Target sequence: MVGRSKDETLGYYIRNISHELYYMGDQTLKSLEITNQQGRLLSVIYDSIMDGTEISRRFLEDFMHLKGPSVTSILRGLEEKGYIIRTTRKDDARAMVLTVTDKGERLVKEVRSVFSNVEQALQCGLNQEEKDMLMNLLAKVCRNLPEESKR

Starting binder sequence: SDEEIEILSGIAMLVYILARSEGKSAKEAVDIARDFLKANGIPDDLVDRAMDRFQDFAAFFDPRNQ

The predicted pose of the binder on its target:
């Protein structure tokens, strides 16, 4: 790019924005003292309860792409931190029943609120025409990427 | 490259956020971001890798239904 410093390429800005977004997510998890896997598992449990979706061990294993012992370990961590309660069904002691505590619900909502605020901050000051232009410019960037990105 | 995946993940995240700002559901916005990369010439294996990195965060960001 003629006239640009090496440090201010288009790729530099895109990477910096991406890095900041992932960094914010990472810092939110650290400040809440949960792992990524704990947060993901809690979130899907919460949504499944709200949707009326049945929660089985296989469902959670499939969602997390993890084996049963790993899912069990994450569930135990969430239970120890007070985010969920595990019980059994009255008519089948082998059936796991999960509920999300008030503490768990607040955590899920707090995480989502932080990322919702990030979404608003990113679009602050952009009207619809500017958002459409940004989309068009991002499309051009994708099409202009070198052959390495097209393997 | 890891650098290319980071850039593509960032583009996907921006497309996702813009779609959400226009009222799309989280599921719709993920689909829009994936389709955006494909439609603009990104090979399927790179799209999958970029979306995998992004989707680790999407379960946190906003799984709401519209």
């Amino acid at each position: 790019m003629v006239g640009r410093s090496k440090d201010e390429t288009l790729g530099y800005y895109i990477r910096n924005i991406s890095h900041e977004l992932y960094y914010m997510g990472d810092q939110t998890l650290k400040s809440l003292e949960i792992t990524n896997q704990q947060g993901r598992l809690l979130s899907v449990i919460y949504d499944s309860i709200m949707d009326g979706t049945e929660i089985s061990r296989r469902f959670l294993e499939d969602f997390m792409h993890l084996k049963g012992p790993s899912v069990t370990s994450i569930l135990r961590g969430l239970e120890e931190k007070g985010y969920i309660i595990r019980t059994t069904r009255k008519d089948d002691a082998r059936a796991m029943v999960l509920t999300v505590t008030d503490k768990g619900e607040r955590l899920v909502k707090e995480v989502r609120s932080v990322f919702s605020n990030v979404e608003q901050a990113l679009q602050c000051g952009l009207n619809q025409e500017e958002k459409d232009m940004l989309m068009n410019l991002l499309a051009k960037v994708c099409r202009n990427l070198p052959e390495e990105s097209k393997r | 490259s890891d650098e290319e995946i980071e850039i593509l993940s960032g583009i996907a995240m921006l497309v996702y956020i813009l779609a959400r700002s226009e009222g799309k559901s989280a599921k719709e916005a993920v689909d829009i971001a994936r389709d955006f990369l494909k439609a603009n010439g990104i090979p399927d294996d790179l799209v999958d890798r970029a979306m995998d990195r992004f989707q680790d965060f999407a379960a946190f960001f906003d799984p709401r239904n519209q």

The target is a MarR family transcriptional regulator from Clostridioides mangenotii, and the site lies mostly on its helices. The binder has 66 residues and three helices. Its first helix runs along a largely nonpolar surface that includes target Ile14, Leu21, Tyr22, Leu134, Met135, Leu138, Val141 and Cys142. Its second helix covers the stretch from target Met135 to Arg143, and its third reaches a more mixed patch around target Tyr22, Arg40 and Phe115.

All structures here are predicted, and designs are ranked by a computational score, not by experiment. Each edit is made on the best design so far and compared with it, and only a better-ranked variant replaces it.

## Gly41 to tryptophan

Replacing Gly41, in the loop after the binder's second helix, with tryptophan left the rank about the same. Glycine barely touched target Lys150, whereas the indole packs on target Arg143. Aromatic rings often lie well against arginine, but this added contact appears to count for little.

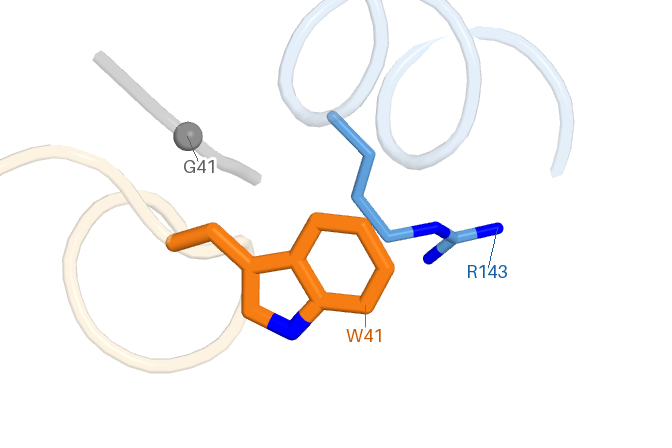
Binder position 41 with target Arg143; in all close-ups the old side chain is gray, the new one orange and target residues blue. These views use one predicted model apiece and draw its polar contacts as dashes; the text goes by what most predictions agree on, which may be fewer bonds.

## Ser21 to asparagine

Changing Ser21 in the binder's first helix to asparagine ranked worse. The serine packed on target Gln123 and hydrogen-bonded to it, while the variant had no confident placement. Asparagine can also form hydrogen bonds, but its larger amide may not fit where the short hydroxyl did.

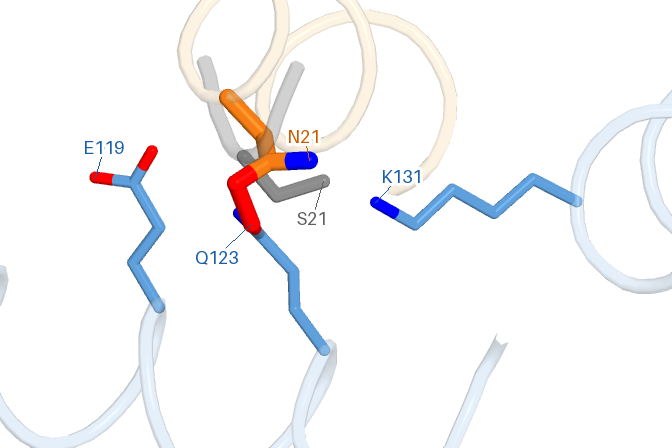
Serine and asparagine at binder position 21, with target Glu119, Gln123 and Lys131.

## Leu46 to asparagine

Asparagine in place of Leu46, early in the binder's third helix, ranked about the same. Leucine only grazed target Lys150. The new amide hydrogen-bonds to the backbone of target Ser149, but binder Ile42 stops packing on target Cys142, so a small gain may have been offset by a small loss.

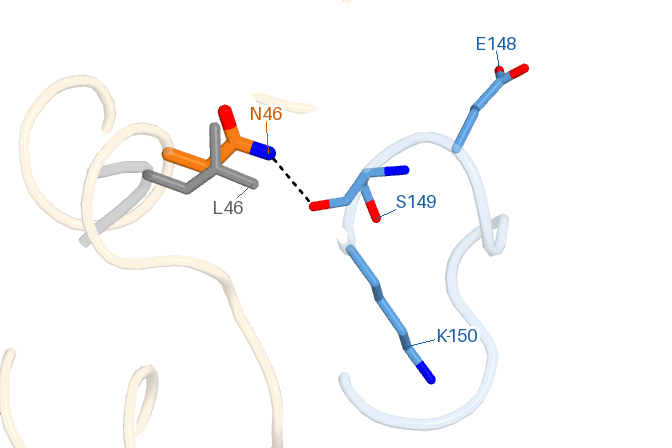
Leucine and asparagine at binder position 46, with target Glu148, Ser149 and Lys150.

## Asn40 to arginine

Turning Asn40, at the end of the binder's second helix, into arginine ranked far worse. Asparagine sat against target Ala139 and Cys142 and hydrogen-bonded to target Arg143. The variant could not be placed with confidence, plausibly because a long, positive side chain now faces an arginine where a compact, neutral partner had been.

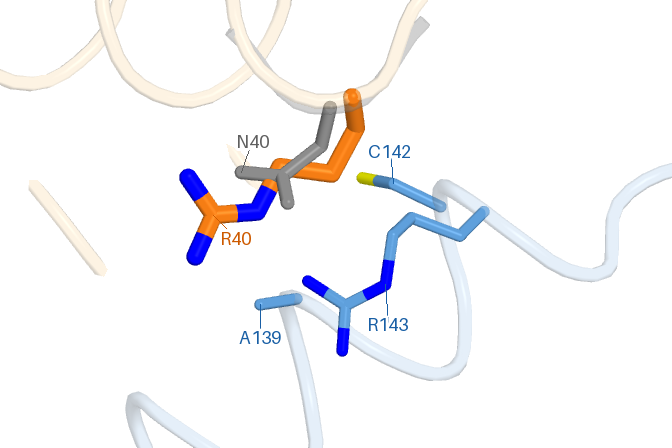
The binder's Arg40 variant laid onto the earlier pose, with target Ala139, Cys142 and Arg143.

## Ile11 to leucine

Swapping Ile11 in the binder's first helix for leucine ranked worse. Isoleucine nestled among target Ile14, Leu138, Val141 and Cys142, and leucine gave no reliable pose. The two share size and nonpolar character but branch at different carbons, which suggests that this pocket is sensitive to shape.

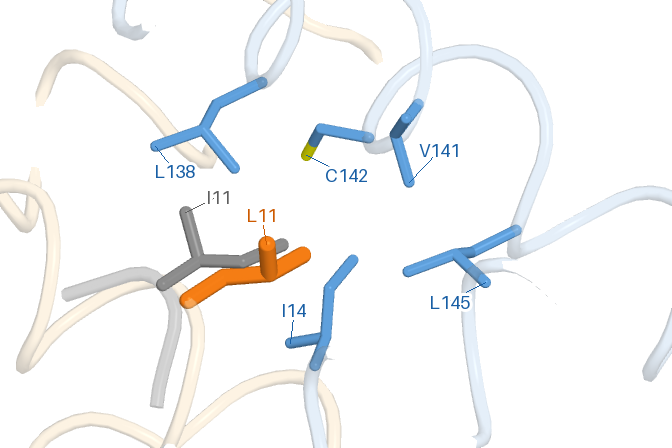
Binder position 11 with target Ile14, Leu138, Val141, Cys142 and Leu145.

## Val15 to leucine

Lengthening the binder's Val15, one turn further along that helix, to leucine ranked worse. Valine rested on target Met135, and with leucine the predicted arrangement became uncertain. There may be too little room between the helices for even one more carbon.

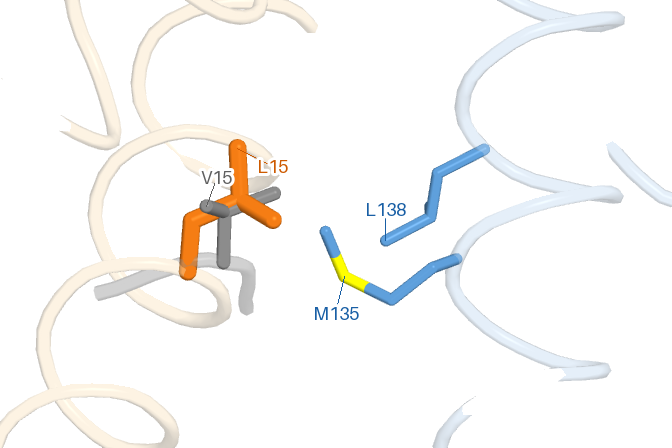
Valine and leucine at binder position 15, with target Met135 and Leu138.

## Phe60 to glutamate

Glutamate in place of Phe60, in the binder's third helix, ranked worse. The ring had packed among target Leu29, Gly39, Arg40, Val111 and Phe115, and the variant lacked a confident pose. Despite the nearby arginine, a carboxylate is probably a poor substitute for a ring in these mostly nonpolar surroundings.

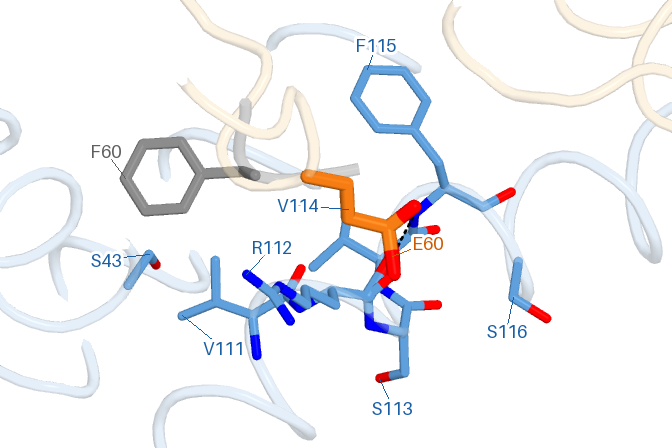
Binder position 60 with target Ser43 and Val111 through Ser116.

## Leu18 to alanine

Trimming Leu18 in the binder's first helix to alanine ranked far worse. Leucine lay against target Lys131, Leu134 and Met135, and without it no dependable pose emerged. Alanine suits helices well, so the likelier cause is the loss of nonpolar bulk that filled this part of the interface.

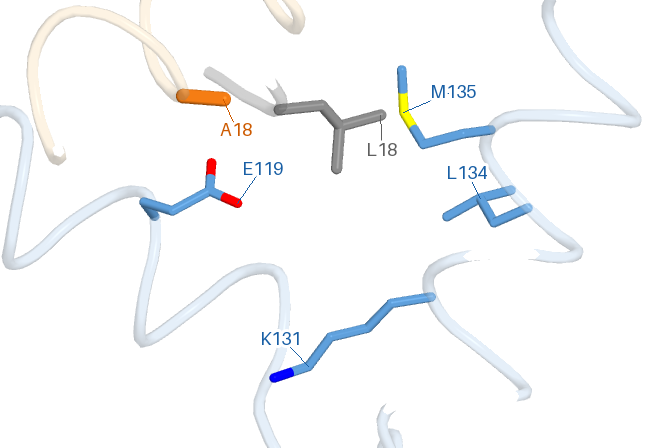
Binder position 18 with target Glu119, Lys131, Leu134 and Met135.

## Leu46 to alanine

Cutting the binder's Leu46 back to alanine ranked about the same. The slight touch on target Lys150 disappears, and alanine makes no consistent contact. Elsewhere, binder Arg20 gains packing on target Glu119 and binder Arg53 gains a backbone hydrogen bond with target Tyr22, while binder Ile42 loses its packing on target Cys142. The leucine itself seems to contribute little.

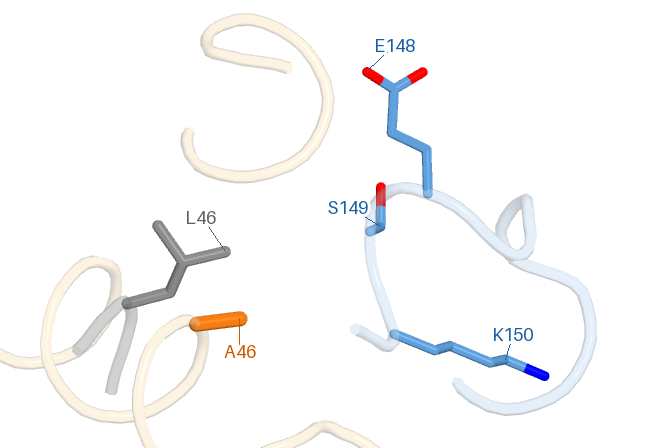
Leucine and alanine at binder position 46, with target Glu148, Ser149 and Lys150.

## Ile42 to valine

Shortening the binder's loop residue Ile42 to valine ranked about the same. Isoleucine packed on target Cys142, which valine barely reaches. Binder Ile7 picks up target Leu145, and the salt bridge from binder Glu6 to target Arg15 is lost. These shifts appear either minor or mutually offsetting.

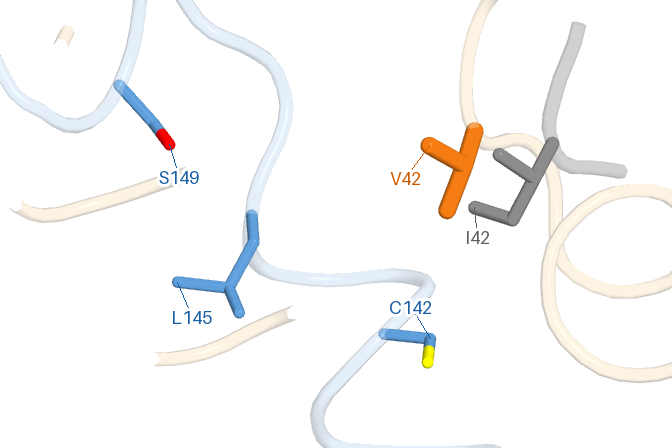
Binder position 42 with target Cys142, Leu145 and Ser149.

## Leu14 to glutamate

Replacing Leu14, midway along the binder's first helix, with glutamate ranked far worse. Leucine packed on target Leu138, and the variant had no trustworthy placement. The edit probably pushes a charge into the nonpolar center of the interface, where it would have to shed water with little in return.

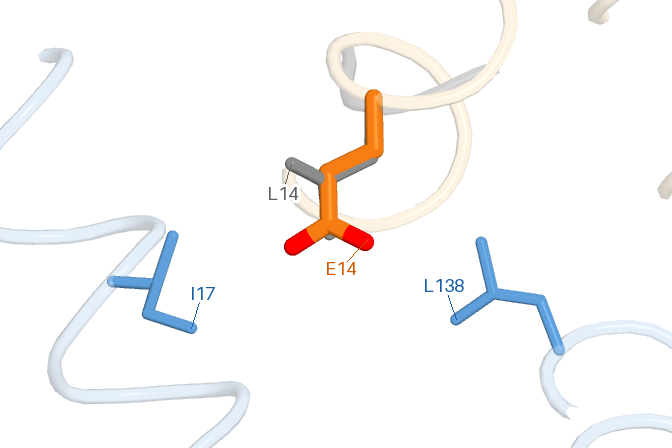
The binder's Glu14 variant laid onto the earlier pose, with target Ile17 and Leu138.

## Pro63 to aspartate

Changing Pro63 in the binder's tail to aspartate ranked about the same. Proline packed on target Asp47, whereas aspartate holds no steady contact, perhaps because the like charges keep apart. Gains elsewhere may compensate: binder Glu6 hydrogen-bonds to target His19, and binder Met13 and Leu14 pack on target Ser18 and Ile14, respectively.

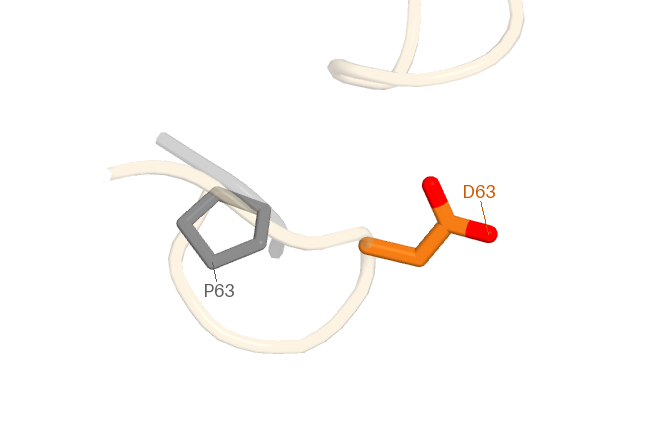
Binder position 63, with the old binder laid onto the new pose and no target residue close enough to draw.

## Leu46 to aspartate

Aspartate in place of the binder's Leu46 ranked about the same. A glancing contact with target Lys150 gives way to one with target Glu148, and binder Phe60 no longer packs on target Phe115. With amide, small and acidic side chains all tolerated, this position looks peripheral.

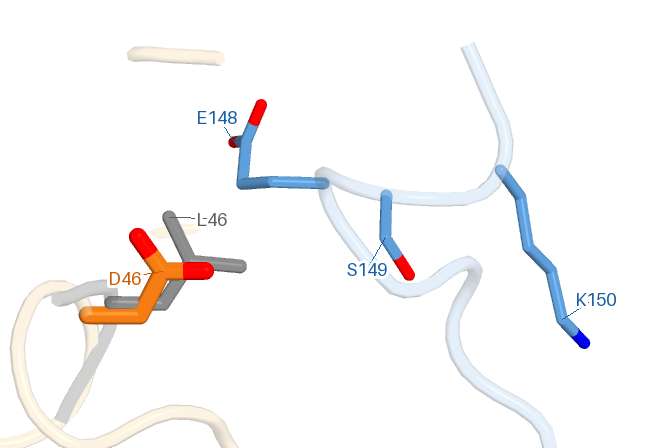
Leucine and aspartate at binder position 46, with target Glu148, Ser149 and Lys150.

## Phe61 to arginine

Exchanging Phe61, at the end of the binder's third helix, for arginine ranked about the same. The ring packed on target Phe115, while arginine only brushes target Asp47 and Arg112. That aromatic contact seems dispensable, possibly because a flexible, charged side chain can turn toward solvent here.

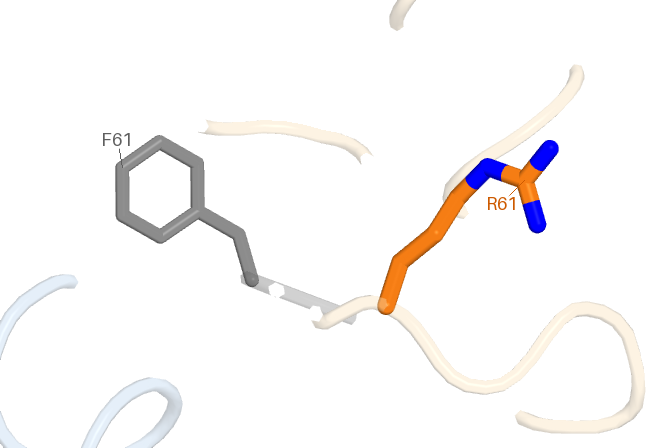
Binder position 61, with the old binder laid onto the new pose and no target residue near enough to show.

## Val15 to phenylalanine

Enlarging the binder's Val15 to phenylalanine ranked far worse. Where valine had packed on target Met135, the ring yielded no confident complex. Leucine was unfavorable here and the bigger phenylalanine more so, a pattern that points to a limit on size.

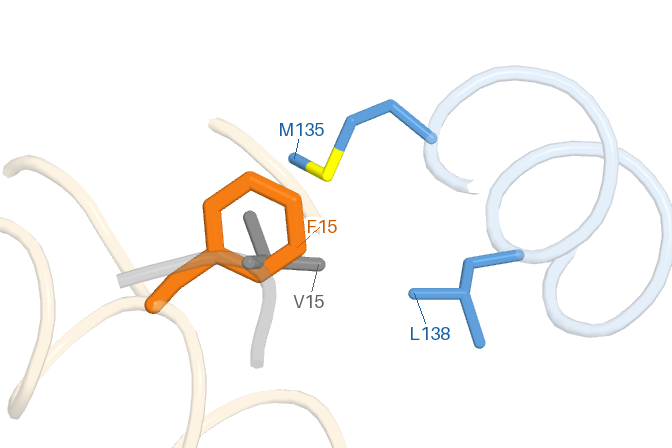
Valine and phenylalanine at binder position 15, with target Met135 and Leu138.

## Asp56 to asparagine

Converting Asp56 in the binder's third helix to asparagine ranked better, making this the new best. Aspartate formed a salt bridge with target Arg40. Asparagine hydrogen-bonds to that same arginine and also packs on target Asn36. A neutral amide may be easier to bury partly than a carboxylate, while still giving the arginine a polar partner.

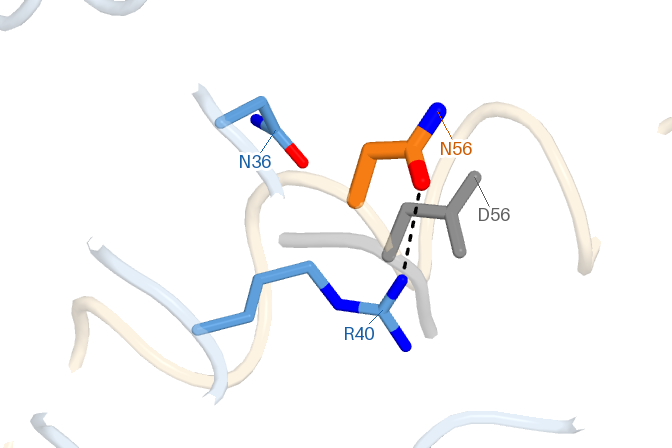
Binder position 56 with target Asn36 and Arg40.

## Phe57 to tyrosine

Changing the neighboring binder residue, Phe57, to tyrosine ranked about the same. Phenylalanine packed on target Tyr22 and Phe115. Tyrosine keeps both, adds target Gly25 and hydrogen-bonds to target Asp26, while binder Ile7 loses its contact with target Gly11. The contacts do not clearly explain why the rank stayed level.

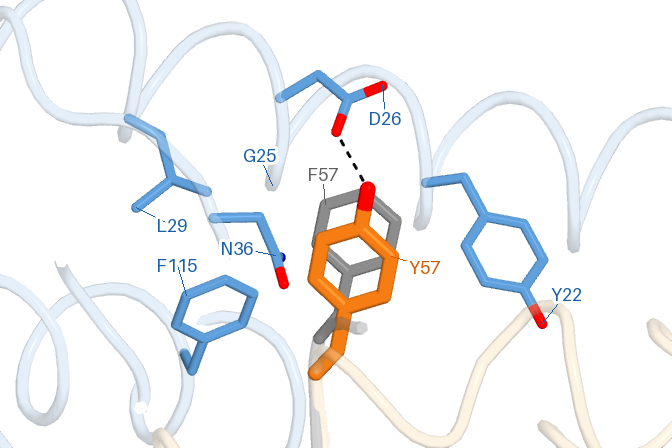
Binder position 57 with target Tyr22, Gly25, Asp26, Leu29, Asn36 and Phe115.

## Phe54 to leucine

Leucine in place of Phe54, in the binder's third helix, ranked better and became the new best. Phenylalanine barely touched target Tyr22, whereas the leucine residue makes a backbone hydrogen bond with it. Leucine's side chain cannot form that bond, so its effect is probably indirect, with less bulk letting the helix settle differently against the target.

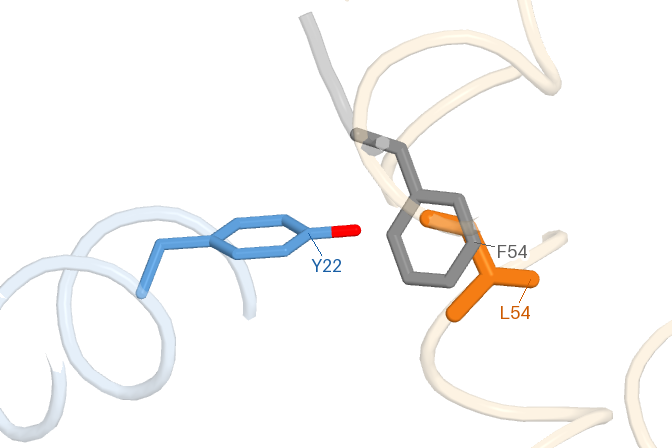
Binder position 54 with target Tyr22.

## Phe57 to tyrosine alongside Leu54

With Leu54 now in the binder, changing its Phe57 to tyrosine ranked better and gave a new best. The ring retains its packing on target Tyr22 and Phe115, and now also packs on target Glu119 and hydrogen-bonds to it. Binder Phe61 gains a backbone hydrogen bond with target Arg112, while binder Ile17 loses its packing on target Leu122. The same edit earlier paired with target Asp26, so Leu54, a helical turn away, may allow a more favorable orientation of the ring.

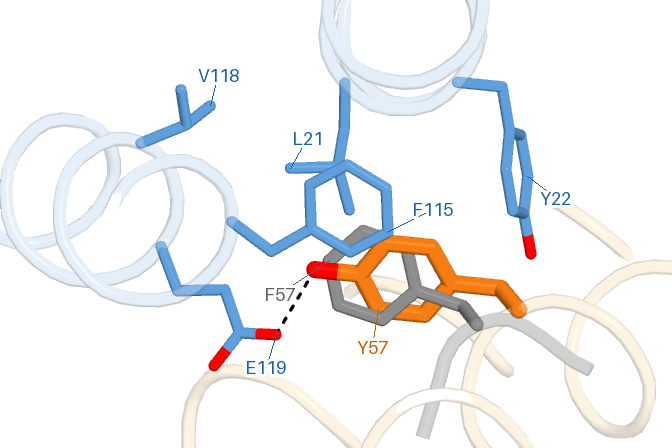
Binder position 57 with target Leu21, Tyr22, Phe115, Val118 and Glu119.

## The best design

Final binder sequence: SDEEIEILSGIAMLVYILARSEGKSAKEAVDIARDFLKANGIPDDLVDRAMDRLQNYAAFFDPRNQ

This design ranked far better than the start, and its predicted interface is confident. It differs only at Leu54, Asn56 and Tyr57, all in the third helix. In this complex binder Asn56 packs on target Arg40 without the earlier hydrogen bond, so that bond may not be why asparagine is favored. Salt bridges join binder Glu6, Arg20 and Arg64 to target Arg15, Glu119 and Asp51, respectively.

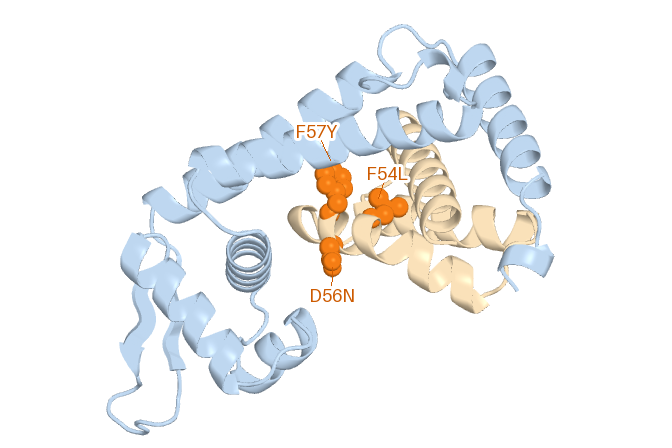
The whole final complex, with the target pale blue, the binder pale orange and side chains that differ from the start as orange spheres.

## What this target wants

The predictions favor a closely fitted nonpolar face on the binder's first helix, set against the target surface around Met135 and Leu138. That means isoleucine's branching at binder position 11, leucines at 14 and 18, and a small valine at 15. Adding charge, adding bulk, removing bulk or moving a branch each lowered the rank where it was tried. Beside this face, compact polar residues are favored, with binder Ser21 near target Gln123 and binder Asn40 paired with target Arg143. A larger amide at the former and a long, positive side chain at the latter are best avoided.

On the binder's third helix, the predictions favor Phe60 over an acid in its mostly nonpolar pocket, and neutral Asn56 over a salt bridge to target Arg40. They also favor Leu54 together with Tyr57, whose ring lies against target Tyr22 and Phe115 and reaches target Glu119. Tyrosine ranked better only once the leucine was present, so these positions are best judged together.

Binder positions 41, 42, 46, 61 and 63 accepted the substitutions tried with little change in rank, even when new contacts appeared. The predictions favor leaving the first helix's contact face intact and refining the third helix where it meets target Tyr22, Arg40 and Glu119.